Engineer: The target is the ribosomal processing cysteine protease Prp from Eubacteriales, and the binder is a nanobody, numbered sequentially along its chain.
Target sequence: MTQITELYRDNELIGFRVGGHANYSIPGRDIVCAAISALTINTINSIGELSDAEMEIQEGLNGNIQYCVVSKPDIITHTLLKAALIGYKNIAEQYPENVSIVERR
Starting binder, the first baseline: QVQLQESGGGLVQAGGSLRLSCAVSGIKLSYYYLYWYRQAPGKQRELVAIINQSGETKYADSAKGRFTISRDNTKNTVYLQMDNLKPEDTAVYYCNARILIQGYWGQGTQVTVSS
Structures and binding effects alike are computed, by scoring modelled interfaces, and nothing here is measured.

Engineer: The first mutant combines S54T in CDR2 with I99L and L100G in CDR3. In the baseline, S54 only grazes the target's I57 and Q58. I99 sits against target I41, I44 and I65. L100 packs against target S37, T40, I41, E59, G63 and I65, and its backbone hydrogen-bonds to E59. Is binding better after these replacements, or not?

Analyst: Not. It's predicted to be worse, so the baseline stays. The model gives no reliable placement for the new residues. Glycine has no side chain to fill L100's place, which probably hurts, but three replacements together can't be separated.

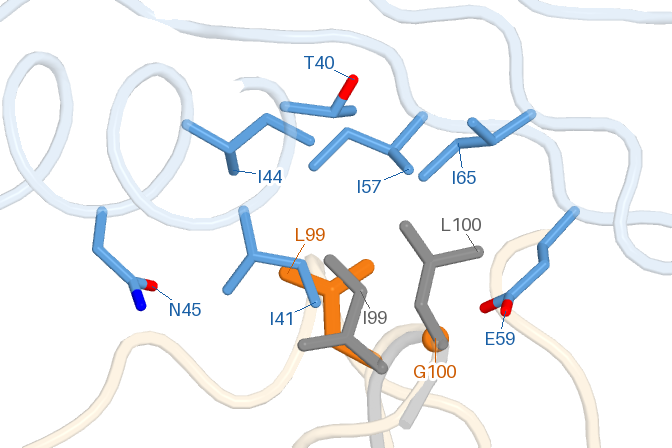
L100G and I99L near target residues T40, I41, I44, N45, I57, E59 and I65, with the old side chains gray, the new ones orange and the target's residues blue. Here and below, any dashes link polar atoms that lie close in one sampled model; the description keeps to bonds found in a majority of the models.

Engineer: Next, Y31I in CDR1 with I99K in CDR3. Y31 lies against target I44, G48, M55 and I57, while I99 rests on target I41, I44 and I65. In which direction does this pair push binding?

Analyst: Downward, and by a lot, according to the prediction. The baseline is unchanged. No dependable pose shows the new contacts. A likely reason is that K99 brings a positive charge to a patch of greasy isoleucines, though Y31I may contribute too.

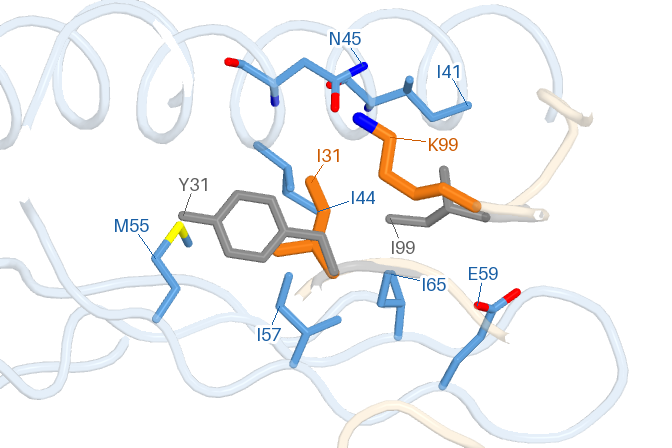
Y31I and I99K, laid onto the earlier design's pose, near target residues I41, I44, N45, M55, I57, E59 and I65.

Engineer: Imagine a version of this binder that differs from the baseline only by Y31F, Y33W and L100I. Y31 covers target I44, G48, M55 and I57. Y33, also in CDR1, packs on target E59 and hydrogen-bonds to that residue's backbone. L100 has the broad contacts already described. How would its affinity compare?

Analyst: Much lower than the baseline's, by prediction, so none of the three is kept. The modelled pose is too uncertain to read contacts from, and nothing shows which replacement does the damage.

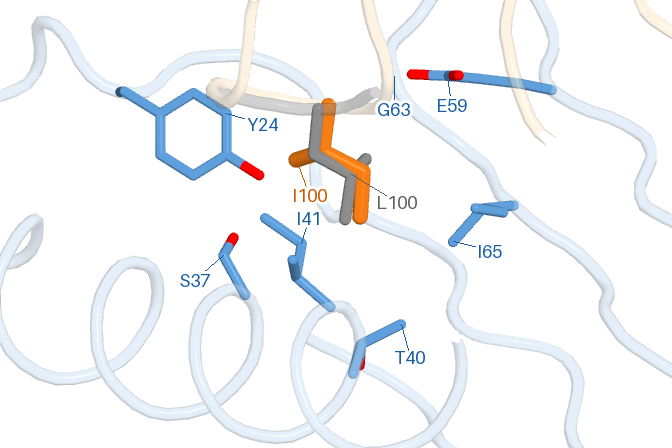
L100I near target residues Y24, S37, T40, I41, E59, G63 and I65.

Engineer: Now Y33F alone. Y33 packs on target E59 and its side chain hydrogen-bonds to the backbone there. Would you expect this replacement to help the binder engage the target?

Analyst: No, it's predicted to hinder engagement, and the baseline stands. The new pose is unreliable, but phenylalanine lacks tyrosine's hydroxyl and can't make that side-chain hydrogen bond. Its loss is a plausible part of the cost.

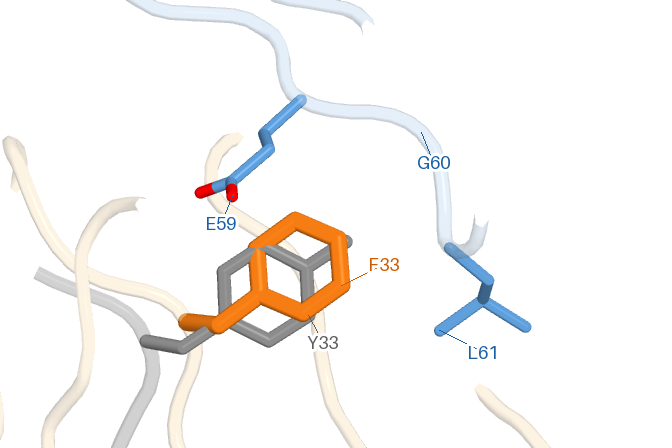
Y33F near target residues E59, G60 and L61.

Engineer: Another mutant joins Y33I, S54T and I99L. Y33 has the E59 contacts just mentioned, S54 grazes target I57 and Q58, and I99 packs on target I41, I44 and I65. Is binding better after these replacements, or not?

Analyst: Better, yes, by prediction, and all three carry forward into a new baseline. I33 still packs on target E59 without the side-chain hydrogen bond, T54 now rests on target Q58, and L99 keeps I41 and I44 but loses I65. So that hydrogen bond seems dispensable in this combination. Compact, greasy I33 may suit the spot, but the gain belongs to the trio.

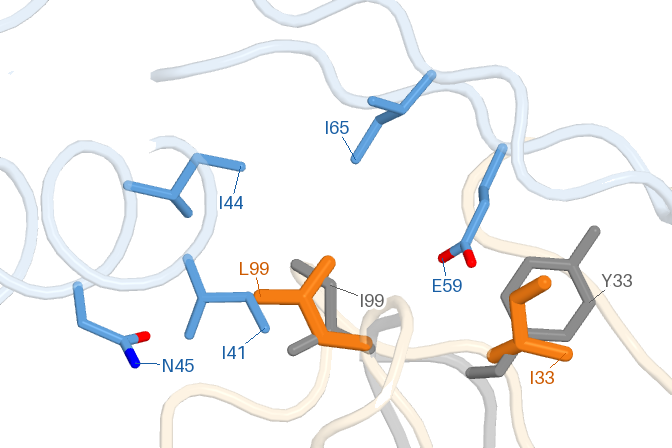
I99L and Y33I near target residues I41, I44, N45, E59 and I65.

Engineer: From the new baseline, Q53K in CDR2. Q53 packs on target I57 and hydrogen-bonds to both the side chain and the backbone of target E59. In which direction does it push binding?

Analyst: Sharply downward in the prediction, so Q53 remains. There's no trustworthy view of K53. Lysine's positive charge might seem a match for negative E59, so charge alone doesn't explain the result; perhaps it can't replace glutamine's paired hydrogen bonds.

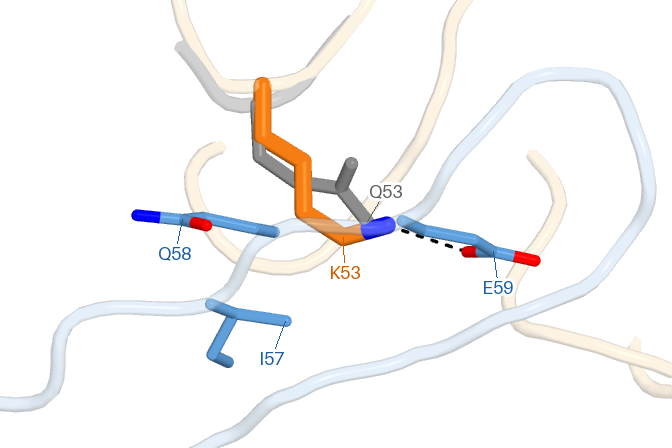
Q53K near target residues I57, Q58 and E59.

Engineer: Imagine a version that differs from the baseline only by Y32F in CDR1 and Q53Y. Y32 makes slight contact with target N45, and Q53 holds target I57 and E59 as before. How would its affinity compare?

Analyst: Far lower, by prediction, and the baseline keeps both residues. The new contacts can't be read with confidence. Tyrosine is bulkier than glutamine and lacks its amide, a likely handicap beside E59, but Y32F could share the blame.

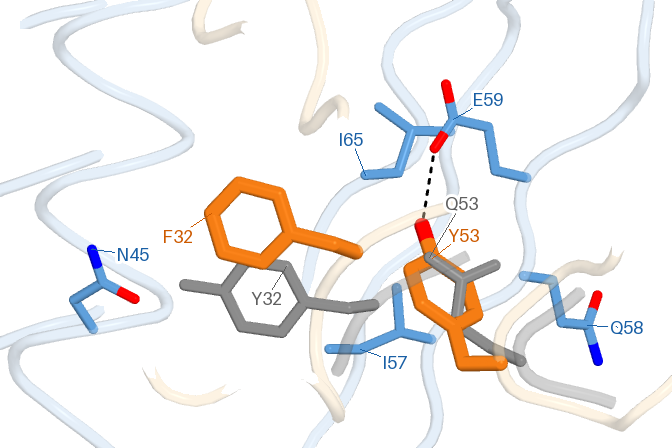
Q53Y and Y32F near target residues N45, I57, Q58, E59 and I65.

Engineer: I101R in CDR3 comes next. I101 packs on target S37. Would you expect this replacement to help the binder engage the target?

Analyst: Yes, it's predicted to help, and R101 joins the baseline. The contact itself looks the same, with R101 also packing on target S37. The listed contacts therefore don't explain the gain.

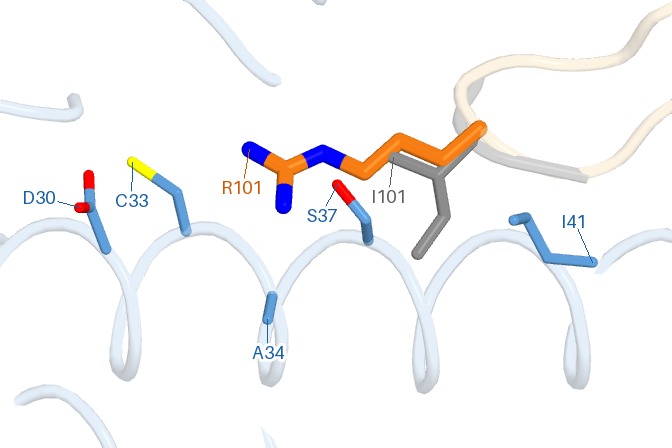
I101R near target residues D30, C33, A34, S37 and I41.

Engineer: Now L99F with L100E. L99 packs on target I41 and I44. L100 packs on target T40, I41, E59, G63 and I65, with its backbone hydrogen-bonded to E59. Is binding better after these replacements, or not?

Analyst: Not. It's far worse in the prediction, and both leucines stay. F99 keeps the same two neighbors. E100 gains a hydrogen bond to target S37 and keeps the backbone one to E59, but it loses packing on T40, E59 and G63. Elsewhere, the binder's Y32 loses its hydrogen bond to target N45. A negative charge near negative E59, in a largely greasy spot, is a likely problem.

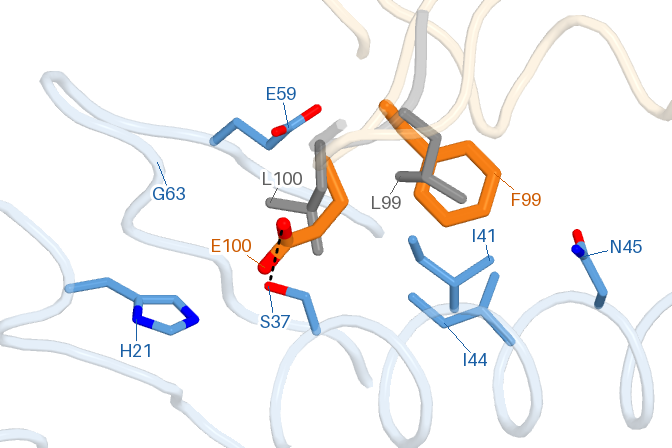
L100E and L99F near target residues H21, S37, I41, I44, N45, E59 and G63.

Engineer: Next, L29A and Y31F, both in CDR1. L29 has no steady contact with the target, while Y31 packs on target I44, G48, M55 and I57. In which direction does this pair push binding?

Analyst: Upward, by prediction, and both enter the baseline. A29 still has no steady contact, and F31 keeps all four of Y31's neighbors. Losing the hydroxyl makes residue 31 greasier, which may suit this patch, but the pair doesn't show how much L29A adds.

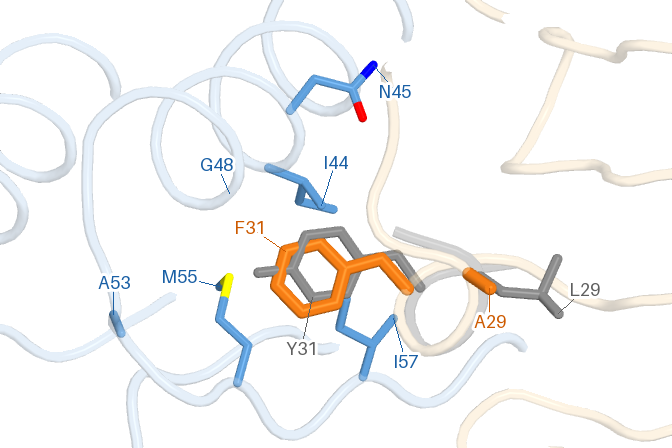
Y31F and L29A near target residues I44, N45, G48, A53, M55 and I57.

Engineer: Imagine a version that differs from the baseline only by F31V, Y32H and L99F. F31 packs on target I44, G48, M55 and I57, Y32 hydrogen-bonds to target N45, and L99 packs on target I41 and I44. How would its affinity compare?

Analyst: Far lower, by prediction, so the baseline holds. The model doesn't settle on a pose for the new residues. Valine is much smaller than phenylalanine and probably covers less of the patch, but the three effects can't be split.

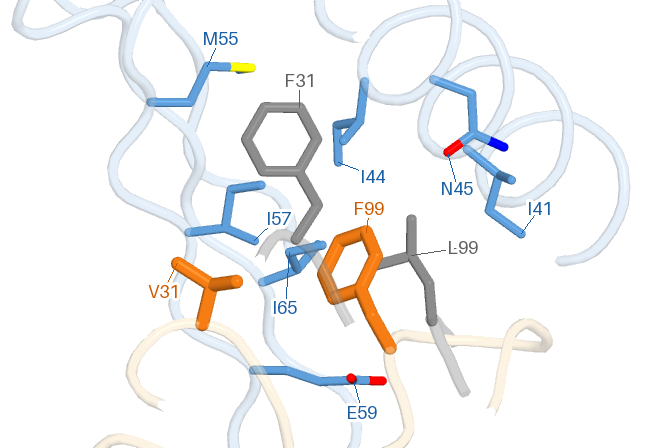
L99F and F31V near target residues I41, I44, N45, M55, I57, E59 and I65.

Engineer: Now F31L, L99R and L100T. F31 and L99 have the contacts just given, and L100 packs on target T40, I41, E59, G63 and I65 while its backbone bonds to E59. Would you expect these replacements to help the binder engage the target?

Analyst: No, they're predicted to hinder it badly, and none is adopted. The new contacts are unclear. R99 would put a charge beside target I41 and I44, a probable penalty, though the other two replacements may add to it.

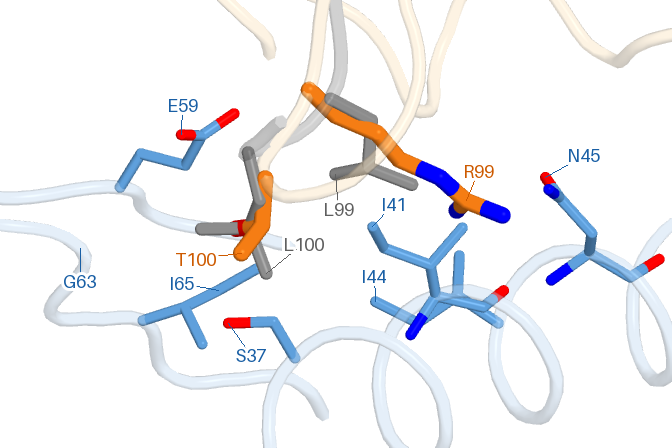
L100T and L99R, laid onto the earlier design's pose, near target residues S37, I41, I44, N45, E59, G63 and I65.

Engineer: The next mutant has I33R and Q102H. I33 packs on target E59. Q102, in CDR3, packs on target I41 and hydrogen-bonds to target N45. Is binding better after these replacements, or not?

Analyst: Not better; it's predicted to be about unchanged, so the baseline stays. R33 gains a salt bridge with target E59, but H102 keeps only the I41 contact. The binder's L100 also loses its packing on E59, and R101 loses target A34. The gain and the losses may roughly cancel.

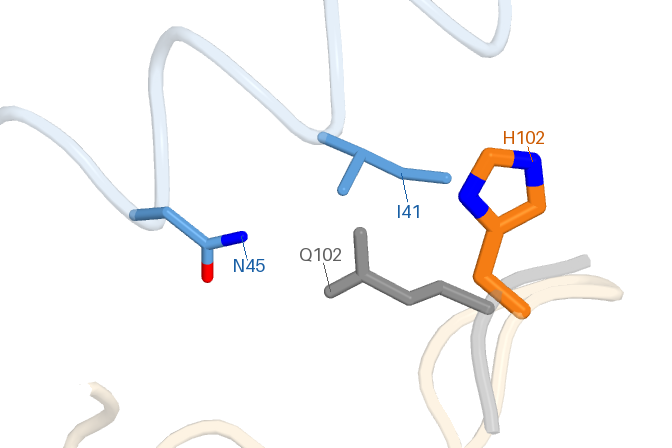
Q102H near target residues I41 and N45.

Engineer: I33H on its own, then, replacing the residue that packs on target E59. In which direction does it push binding?

Analyst: Downward, by prediction, and I33 stays. H33 still packs on target E59, so the contacts don't explain the loss.

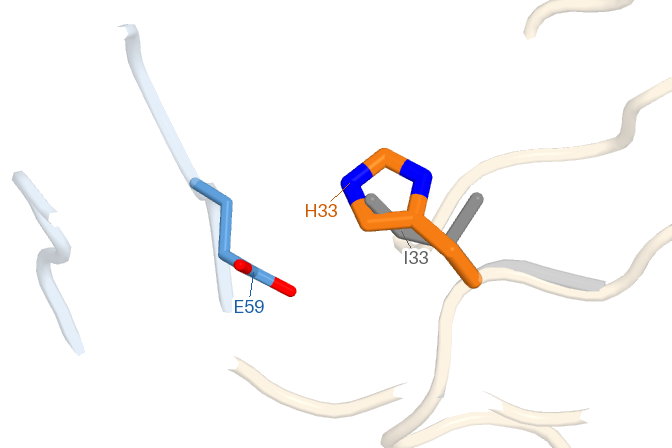
I33H near target residue E59.

Engineer: Imagine a version that differs from the baseline only by L100N. L100 still packs on target T40, I41, E59, G63 and I65, with its backbone bonded to E59. How would its affinity compare?

Analyst: Lower than the baseline's, by prediction, so L100 remains. N100 gains side-chain hydrogen bonds to target S37 and the backbone of G63, and keeps the backbone bond to E59. Its packing shrinks to I41, however, and R101 loses target A34. The new polar contacts probably don't repay the lost greasy packing.

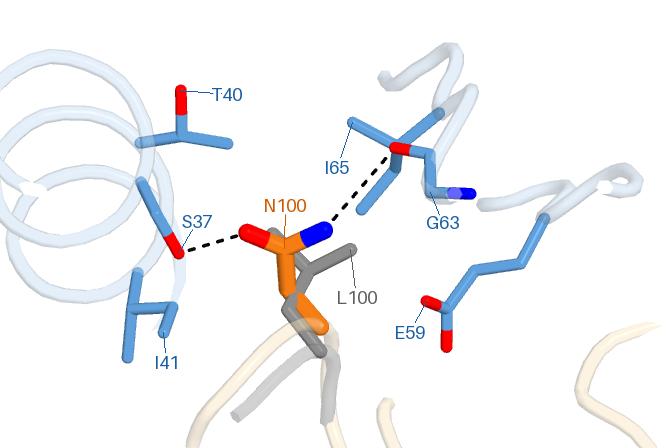
L100N near target residues S37, T40, I41, E59, G63 and I65.

Engineer: Next, F31N. F31 packs on target I44, G48, M55 and I57. Would you expect this replacement to help the binder engage the target?

Analyst: No, engagement is predicted to be roughly unaffected, and the baseline keeps F31. N31 holds on to I44 and I57 but loses G48 and M55. The contacts don't show why so much lost packing costs so little.

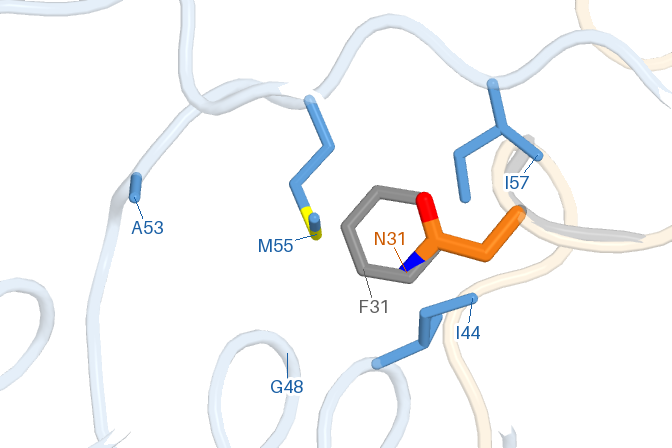
F31N near target residues I44, G48, A53, M55 and I57.

Engineer: With the trials finished, which design stands as the best?

Analyst: The baseline carrying L29A, Y31F, Y33I, S54T, I99L and I101R. It's predicted to bind far better than the starting nanobody, though whether it really binds is unknown.
Final binder: QVQLQESGGGLVQAGGSLRLSCAVSGIKASFYILYWYRQAPGKQRELVAIINQTGETKYADSAKGRFTISRDNTKNTVYLQMDNLKPEDTAVYYCNARLLRQGYWGQGTQVTVSS

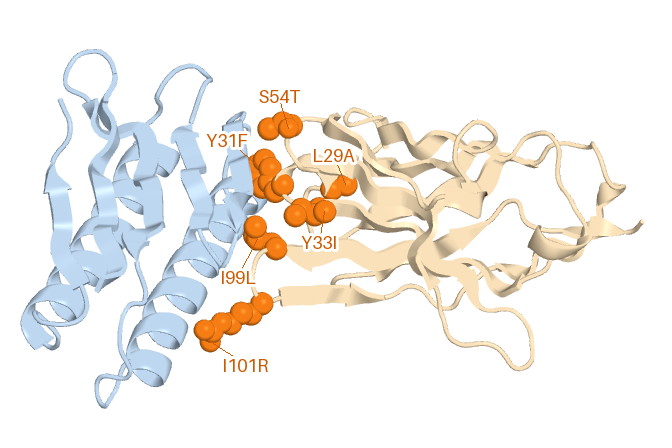
The whole final complex, with the target pale blue, the binder pale orange and the side chains that differ from the start shown as orange spheres.

Engineer: So what does this target want from a binder?

Analyst: The predictions favor a greasy core from CDR3. Position 100 wants leucine, packed around target I41 and I65: asparagine alone is worse, and every mutant with glycine, isoleucine, glutamate or threonine there also falls, though in company. Position 99 wants an uncharged, greasy side chain against target I41 and I44. Leucine serves in the best design, while the mutants with lysine or arginine do far worse, as do both with phenylalanine, always alongside other replacements.

Engineer: And the other loops?

Analyst: At position 53, keep glutamine, which bonds to target E59; lysine alone is far worse. At 33, isoleucine does well, while phenylalanine and histidine each do worse in the backgrounds where they're tried. Arginine, paired with Q102H, roughly breaks even despite its salt bridge. At 31, phenylalanine covers target I44, G48, M55 and I57 well, but asparagine comes out about equal, so that preference is loose. Y32 and Q102 both reach target N45 and are reasonable to keep, though neither is tested alone. R101 is favored for reasons the contacts don't show. Above all, avoid putting charge against the isoleucine patch, or trading L100's packing for extra hydrogen bonds.